# Substitutions in a nanobody against a Vibrio DUF2384 domain-containing protein

The target was a DUF2384 domain-containing protein from Vibrio: MDKTKQNATELLTQWGASAAQIESIFHLDSDDSLQTRVNLLFSISDCLHLLYRDENTRNRYMLAKNNGPYFEGRKPLEIIASGKMEDLTEVHARIRMMVCI

The starting nanobody, numbered sequentially along its chain, was: QVQLVESGGGLVQAGGSLRLACIASGRTFGIYNMAWFRQAPGKEREFVAAIILSSGSAYYGESVKGRFTISRDNAKNTVYLQMNRLKPEDTAVYFCAAREARLFVLEDEVFYDFWGQGTQVTVSS

In silico complex, binder last:
């Protein structure tokens, strides 16, 4: 799969992101920052595939309230929709950590 | 492979209390957490409470926080829901649910693998 902005937009839509959320995730970034964000989004998707075999669970994960550490009842999608690289990076790290347990 | 059986439902006056129990049987070794959901007529199923069996950490829906307490007895494979200061709005069928996946998404019914048949709770005014 090509790791492009278009394919990442499709992934975000599949997770239930609104057009406004997708715009926020990608807006104000340089081309270098854009590819980093795209790579992180696909890495989250890869982690979810390793964690959950059920497609419905994977598609709902980012939109569902998460009661784990760091998330504390927030929806991961709302956190990354801030547009801050720090938020996307931390959400990715927290999901990736679950692959190791 | 896991069966869940709820008990303790019934009719109670507003302000009263009920205690629900959910007994898990079968291959219970792998259960990560258990939860209570409820469904009133004509409404979507609503998260009530969840408990992580290994730690005893408990989580509550906003509408029941401070009034309901979830607890577990791992030796009996049983989870309890103590419901205090009941309101007519608490009237619903209460379902026990369980999940094997180690997942912190506790409030969404989609993430639960096993379900009980439900027990009716009716709170009269």
């Amino acid at each position: 799969m090509d790791k492009t902005k278009q394919n990442a937009t499709e992934l975000l839509t599949q997770w239930g992101a609104s057009a406004a959320q997708i715009e926020s995730i990608f807006h104000l970034d340089s081309d270098d920052s854009l590819q980093t964000r795209v790579n992180l989004l696909f890495s989250i998707s890869d982690c979810l595939h390793l964690l959950y075999r059920d497609e419905n669970t994977r598609n709902r994960y980012m939109l569902a309230k998460n009661n784990g550490p760091y998330f504390e009842g927030r929806k991961p999608l709302e956190i990354i929709a801030s547009g801050k690289m720090e938020d996307l990076t931390e959400v990715h790290a927290r999901i990736r950590m679950m692959v190791c347990i | 492979q896991v069966q869940l059986v709820e008990s303790g439902g019934g009719l109670v006056q507003a302000g009263g209390s009920l205690r629900l129990a959910c007994i898990a049987s079968g291959r219970t070794f792998g259960i990560y957490n258990m939860a209570w959901f409820r469904q009133a007529p004509g409404k979507e199923r609503e998260f009530v409470a969840a408990i992580i069996l290994s730690s005893g950490s408990a989580y509550y829906g906003e509408s029941v926080k401070g009034r309901f307490t979830i607890s577990r007895d791992n030796a009996k494979n049983t989870v309890y829901l103590q419901m205090n200061r009941l309101k007519p709005e608490d009237t619903a069928v209460y379902f026990c649910a369980a999940r094997e996946a180690r997942l912190f998404v506790l409030e969404d019914e989609v993430f639960y693998d096993f379900w009980g048949q439900g027990t009716q709770v009716t709170v009269s005014s």

All structures and binding effects described here were predicted by computation, and none is an experimental finding.

## F111H

Following F111H, predicted binding to the target was reduced. In the starting design, which served as the baseline, F111 in the binder's CDR3 rested against the target's helical residues T57, R60 and Y61. With histidine, the complex could not be modelled reliably, suggesting that a smaller, more polar ring suited this surface poorly.

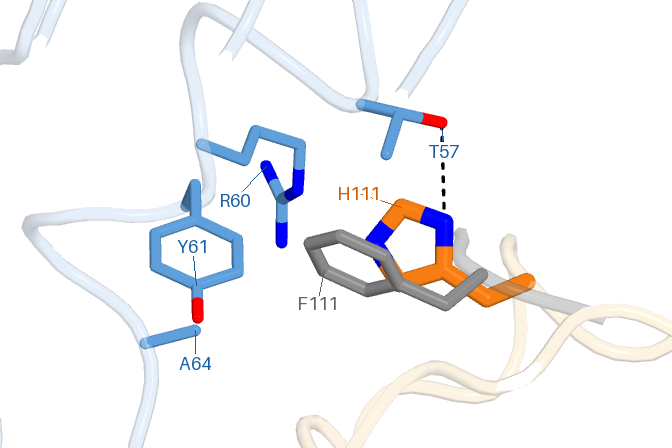
F111H is shown with the old side chain in gray, the new one in orange and target T57, R60, Y61 and A64 in blue. Throughout, dashed lines are the polar contacts of just the one model drawn; some don't hold up in repeat predictions, and the text doesn't count them.

## L103T

For L103T in CDR3, the prediction was that binding went up. Leucine had packed against target Y52, whereas threonine hydrogen-bonded to it. Binder V110 also gained contact with target T57, and binder F111 with Y52, while binder V105 lost target N66. Either the new bond or the repacking may have helped. This design became the baseline.

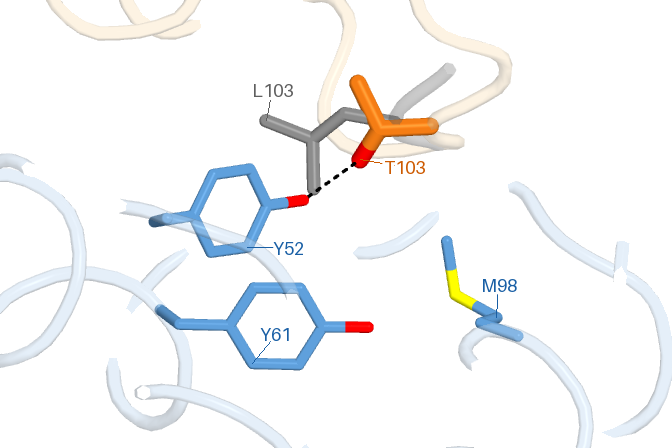
L103T is shown with target Y52, Y61 and M98.

## A101K/T103Q

After A101K/T103Q, the binder showed a computed gain in affinity over the baseline. CDR3 position 101 made no lasting target contact as alanine or lysine, and Q103 gave up the hydrogen bond, only grazing target Y52 and M98. These contacts did not explain the gain, and neither substitution could be credited alone. Both were carried forward.

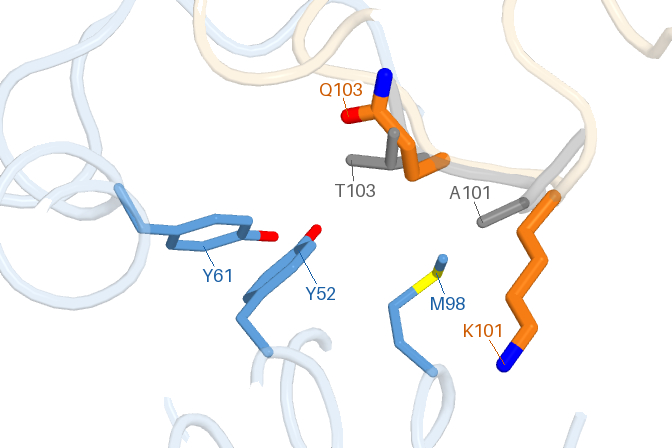
A101K/T103Q is shown with target Y52, Y61 and M98.

## I52T

The modelled interaction between the target and the I52T variant was essentially unaffected. Neither side chain at this CDR2 position engaged the target steadily, which probably explained the tolerance. The baseline kept isoleucine.

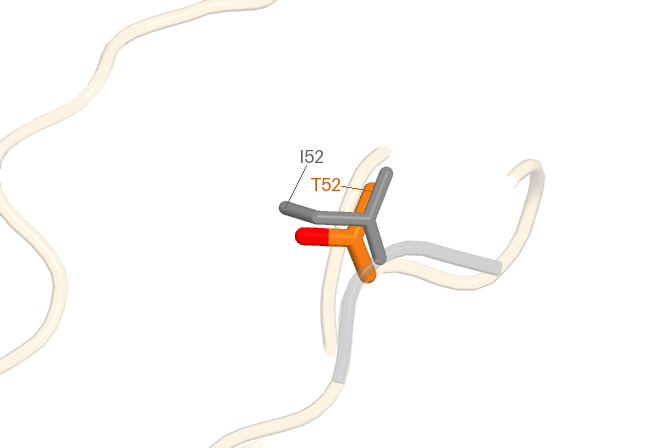
I52T is shown with no target residue near enough to draw.

## Y59D/F104S

Following Y59D/F104S, predicted binding was reduced, and the pair was dropped. In CDR2, D59 replaced tyrosine's packing against target N67 with a hydrogen bond. In CDR3, S104 kept the packing and backbone hydrogen bond with N67 but lost phenylalanine's contacts with target G68, P69 and M98. Removing either ring could have cost more than the new bond returned.

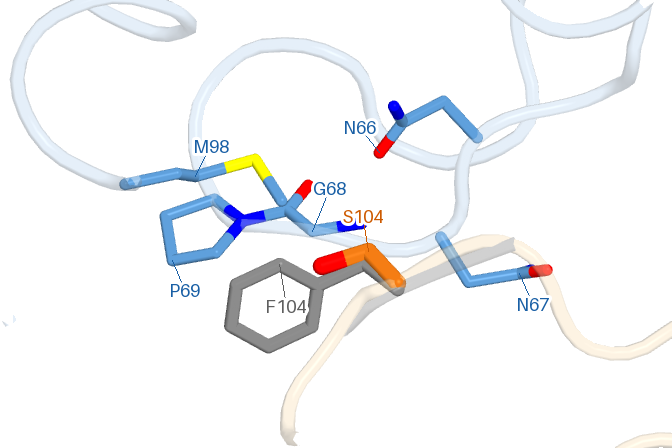
F104S is shown with target N66, N67, G68, P69 and M98.

## Y59R/L106R

The computed call for Y59R/L106R was that binding fell sharply. Binder Y59 and the CDR3 residue L106 had both leaned on target N67, and with arginines there, no dependable binding arrangement emerged. Long, positive side chains may have crowded this loop or repelled each other, though their effects could not be separated. The baseline stood.

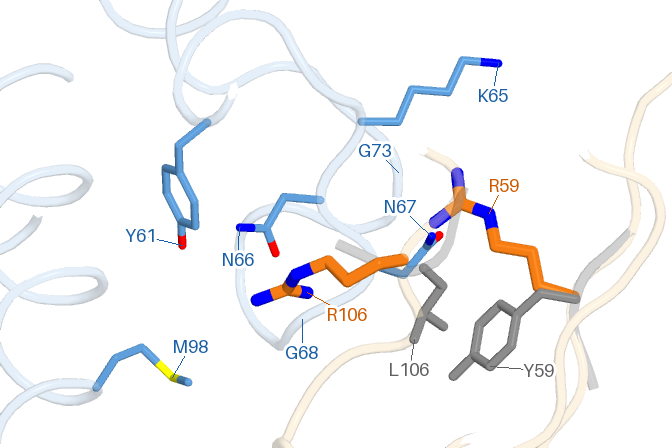
Y59R/L106R is laid onto the earlier design's pose, near target residues including K65, N66, N67 and G68.

## F104V/L106Y

After F104V/L106Y, predicted affinity was roughly level with the baseline. V104 retained only the contact with target G68, losing the backbone bond to N67, while Y106 packed against target Y61 and N66 instead of N67.

Binder V105 left Y61 to pack and form a backbone bond with N67, binder E107 gained a backbone bond with target K65, and binder F111 lost target R60. Gains and losses apparently cancelled, and the pair was not kept.

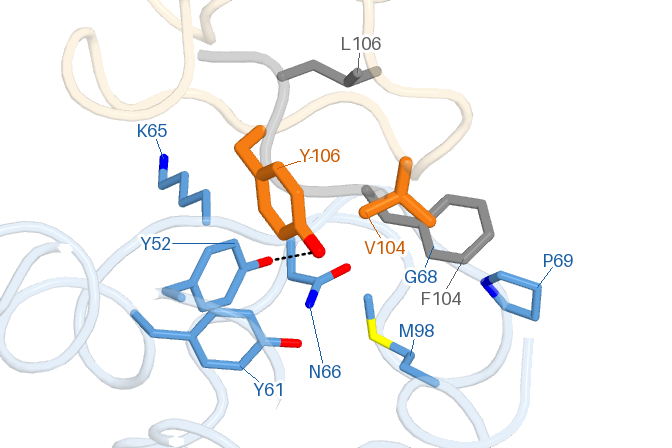
F104V/L106Y is shown with target residues including Y61, K65, N66 and G68.

## D108L

The modelled interaction between the target and the D108L variant suffered greatly. D108 in CDR3 had formed a salt bridge with target R60, whereas leucine could only pack against R60 and A64. Binder V110 and F111 also lost R60, suggesting that aspartate had helped position the arginine. New contacts, including a salt bridge from binder E62 to target K65, did not compensate, so D108 stayed.

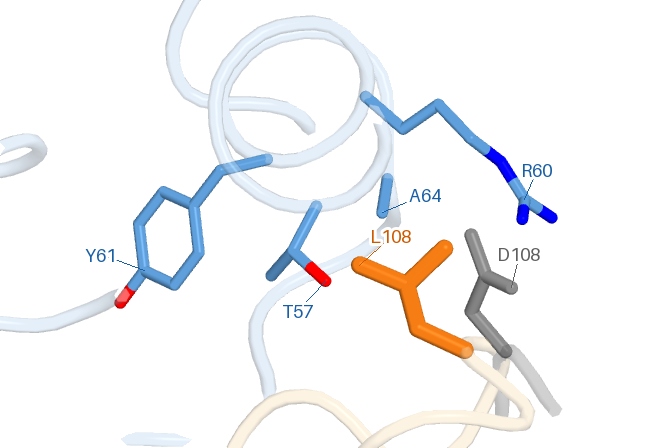
D108L is shown with target T57, R60, Y61 and A64.

## D108Q

Following D108Q, computed binding was reduced. Glutamine hydrogen-bonded to target R60 and touched A64, but its neutral amide could not form a salt bridge. The loss was milder than with leucine, consistent with a polar contact partly replacing the charge pair. The baseline was unchanged.

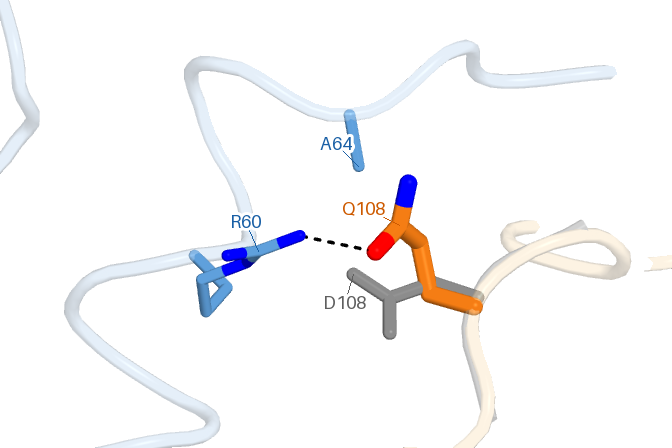
D108Q is shown with target R60 and A64.

## L106N/D108E

For L106N/D108E, the prediction was that binding went down. E108 preserved the salt bridge with target R60 and reached A64, while N106 merely brushed target K65 and N67 in place of leucine's packing. The looser contact, the longer acid or both could have been responsible, and neither substitution was adopted.

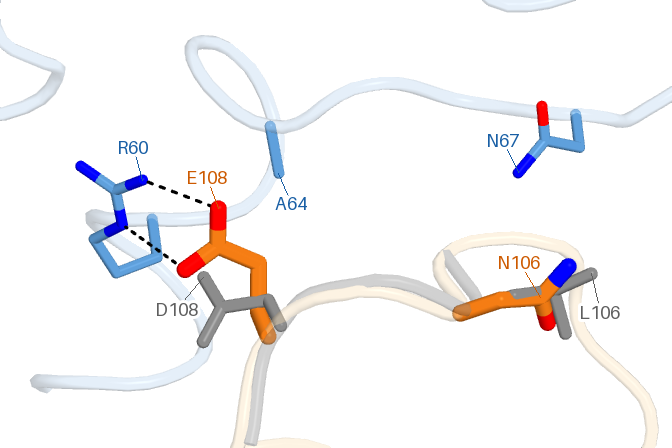
L106N/D108E is shown with target R60, A64 and N67.

## F111Y

After F111Y, the binder showed a predicted loss in affinity relative to the baseline. Phenylalanine had contacted target Y52, T57, R60 and Y61. Tyrosine lost R60, kept the others and hydrogen-bonded to the backbone of T57 and Y61. Accommodating the hydroxyl and stripping away its water may have cost more than those bonds repaid, so F111 remained.

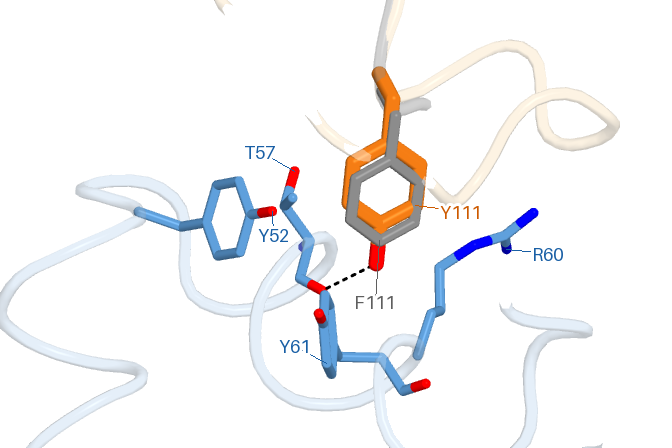
F111Y is shown with target Y52, T57, R60 and Y61.

## F111L

The computed interaction with the F111L variant suffered badly, and the binder could no longer be placed with confidence. Leucine is hydrophobic but lacks the flat ring that had met target Y52, T57, R60 and Y61. Nonpolar character alone seemed insufficient, and the design was set aside.

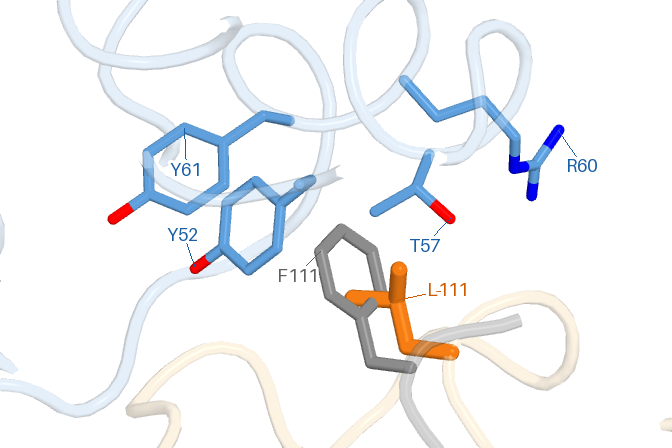
F111L is shown with target Y52, T57, R60 and Y61.

## F104W

Following F104W, predicted binding was practically unaltered. Tryptophan kept the backbone hydrogen bond with target N67 and the packing along N67, G68 and P69, but not M98. This loop appeared to have room for a larger ring without rewarding it, and the baseline stayed as it was.

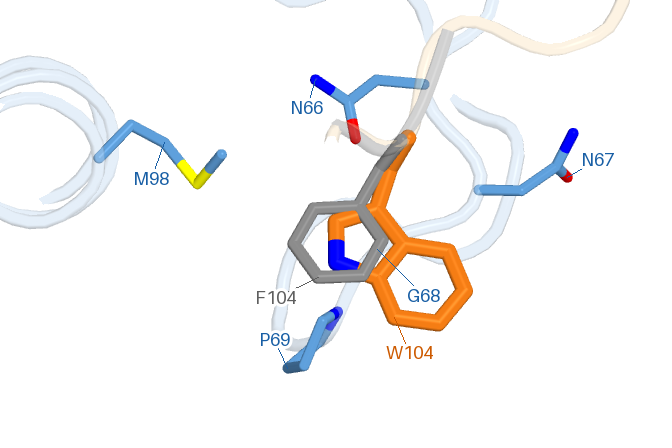
F104W is shown with target N66, N67, G68, P69 and M98.

## V105F

The computed call for V105F was that binding dropped steeply. This CDR3 valine had sat against target Y61 and A64, and phenylalanine yielded no trustworthy model of the complex. The space was probably too tight for a ring, and valine was retained.

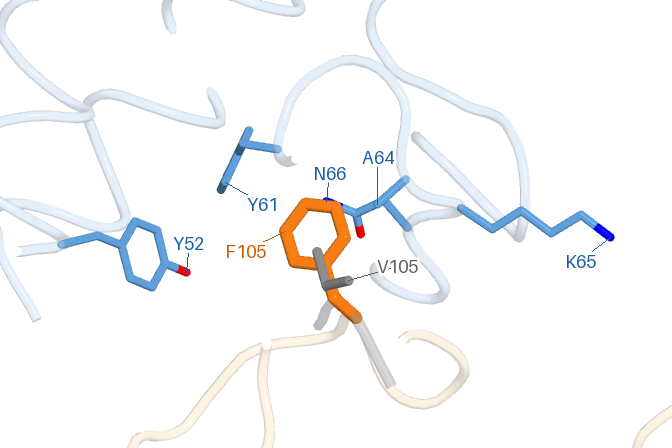
V105F is shown with target Y52, Y61, A64, K65 and N66.

## F111I

After F111I, expected affinity fell far below the baseline, and the bound arrangement became uncertain. Like leucine, branched isoleucine presumably could not reproduce the ring's broad contact with target Y52 and the helix carrying T57, R60 and Y61. The substitution was discarded.

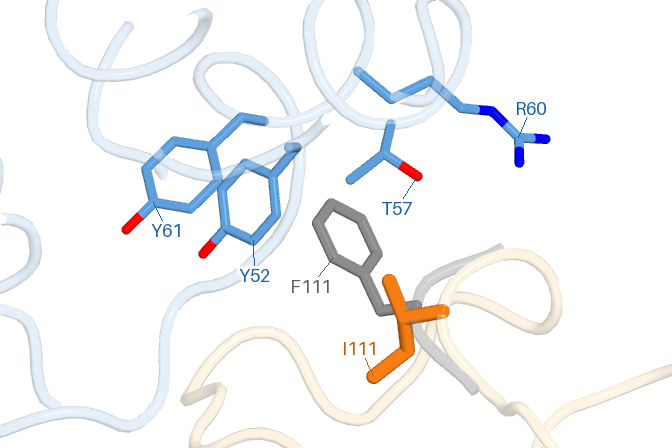
F111I is shown with target Y52, T57, R60 and Y61.

## F111Q

The predicted interaction with the F111Q variant suffered severely, with no reliable placement on the target. A flexible, polar amide offered neither the shape nor the nonpolar surface of phenylalanine, both of which this site seemed to need. The baseline again kept F111.

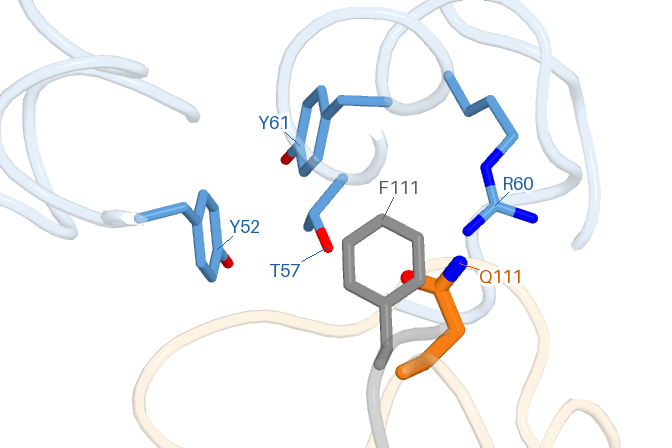
F111Q is shown with target Y52, T57, R60 and Y61.

## F104E

Following F104E, predicted binding was enhanced. Glutamate kept the backbone bond with target N67 and contact with G68 and M98, but no longer packed against N67 or P69. Binder R102 gained contact with M98, and binder E107 and the backbone of L106 gained hydrogen bonds to N67. E104 formed no salt bridge, so the benefit may have come from better seating of CDR3. This design became the baseline.

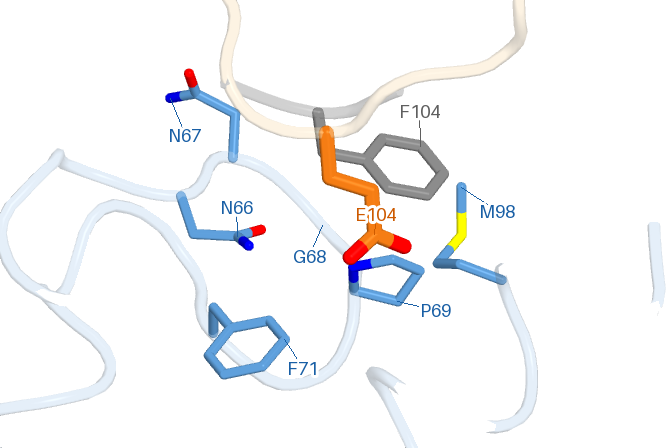
F104E is shown with target N66, N67, G68, P69, F71 and M98.

## D108L with E104 in place

For D108L on this baseline, the prediction was that binding went far down. Leucine again traded the salt bridge for packing against target R60 and A64. The binder shifted, its R102 losing target M98 and I101 and its E104 losing M98. Target K65 gained a salt bridge with binder E62 but also lay near the binder's own K65, a like charge. D108 was kept.

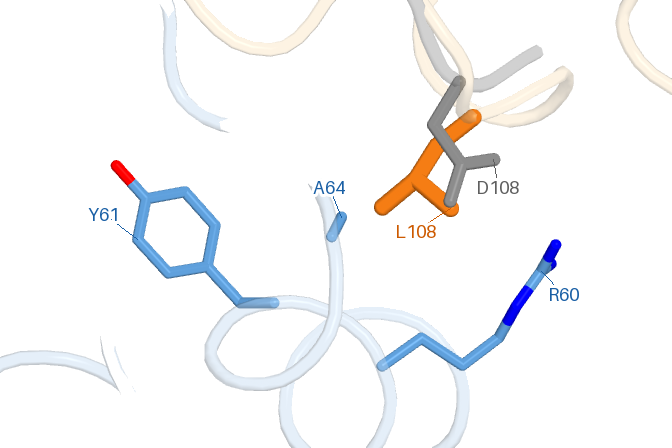
D108L is shown with target R60, Y61 and A64.

## A101K/L103Q/F104E and what the target favored

The best design carried A101K/L103Q/F104E, had a confidently modelled interface and was predicted to bind far better than the starting nanobody: QVQLVESGGGLVQAGGSLRLACIASGRTFGIYNMAWFRQAPGKEREFVAAIILSSGSAYYGESVKGRFTISRDNAKNTVYLQMNRLKPEDTAVYFCAAREKRQEVLEDEVFYDFWGQGTQVTVSS

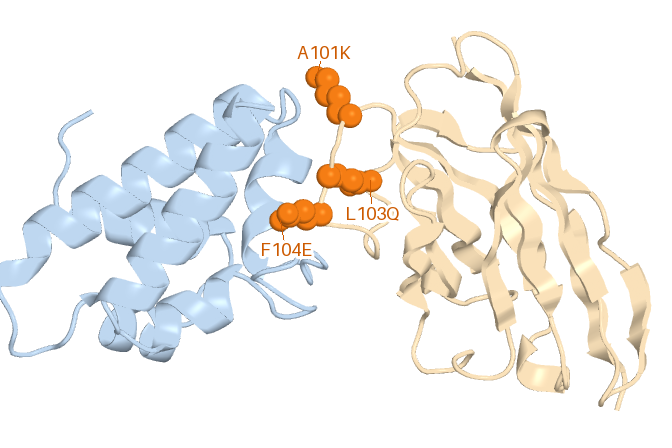
The whole final complex is shown with the target in pale blue, the binder in pale orange and the side chains that differ from the start as orange spheres.

The predictions favored an interface carried by CDR3. Against the target's helical surface, they called for phenylalanine at binder position 111, where every replacement tried did worse, and aspartate at 108, paired with target R60. At 105, beside target Y61, compact valine was much preferred to phenylalanine.

Along the target's loop, they favored hydrogen bonds to N67 from binder positions 104, 106 and 107, with packing from binder Y59 and L106. Position 104 did not need a ring and did best as glutamate. At 103, polar threonine beat leucine, while glutamine was tested only alongside K101.

The changes to avoid, on these predictions, were removing the charge at 108, altering the ring at 111, adding bulk at 105 and placing arginines at both 59 and 106.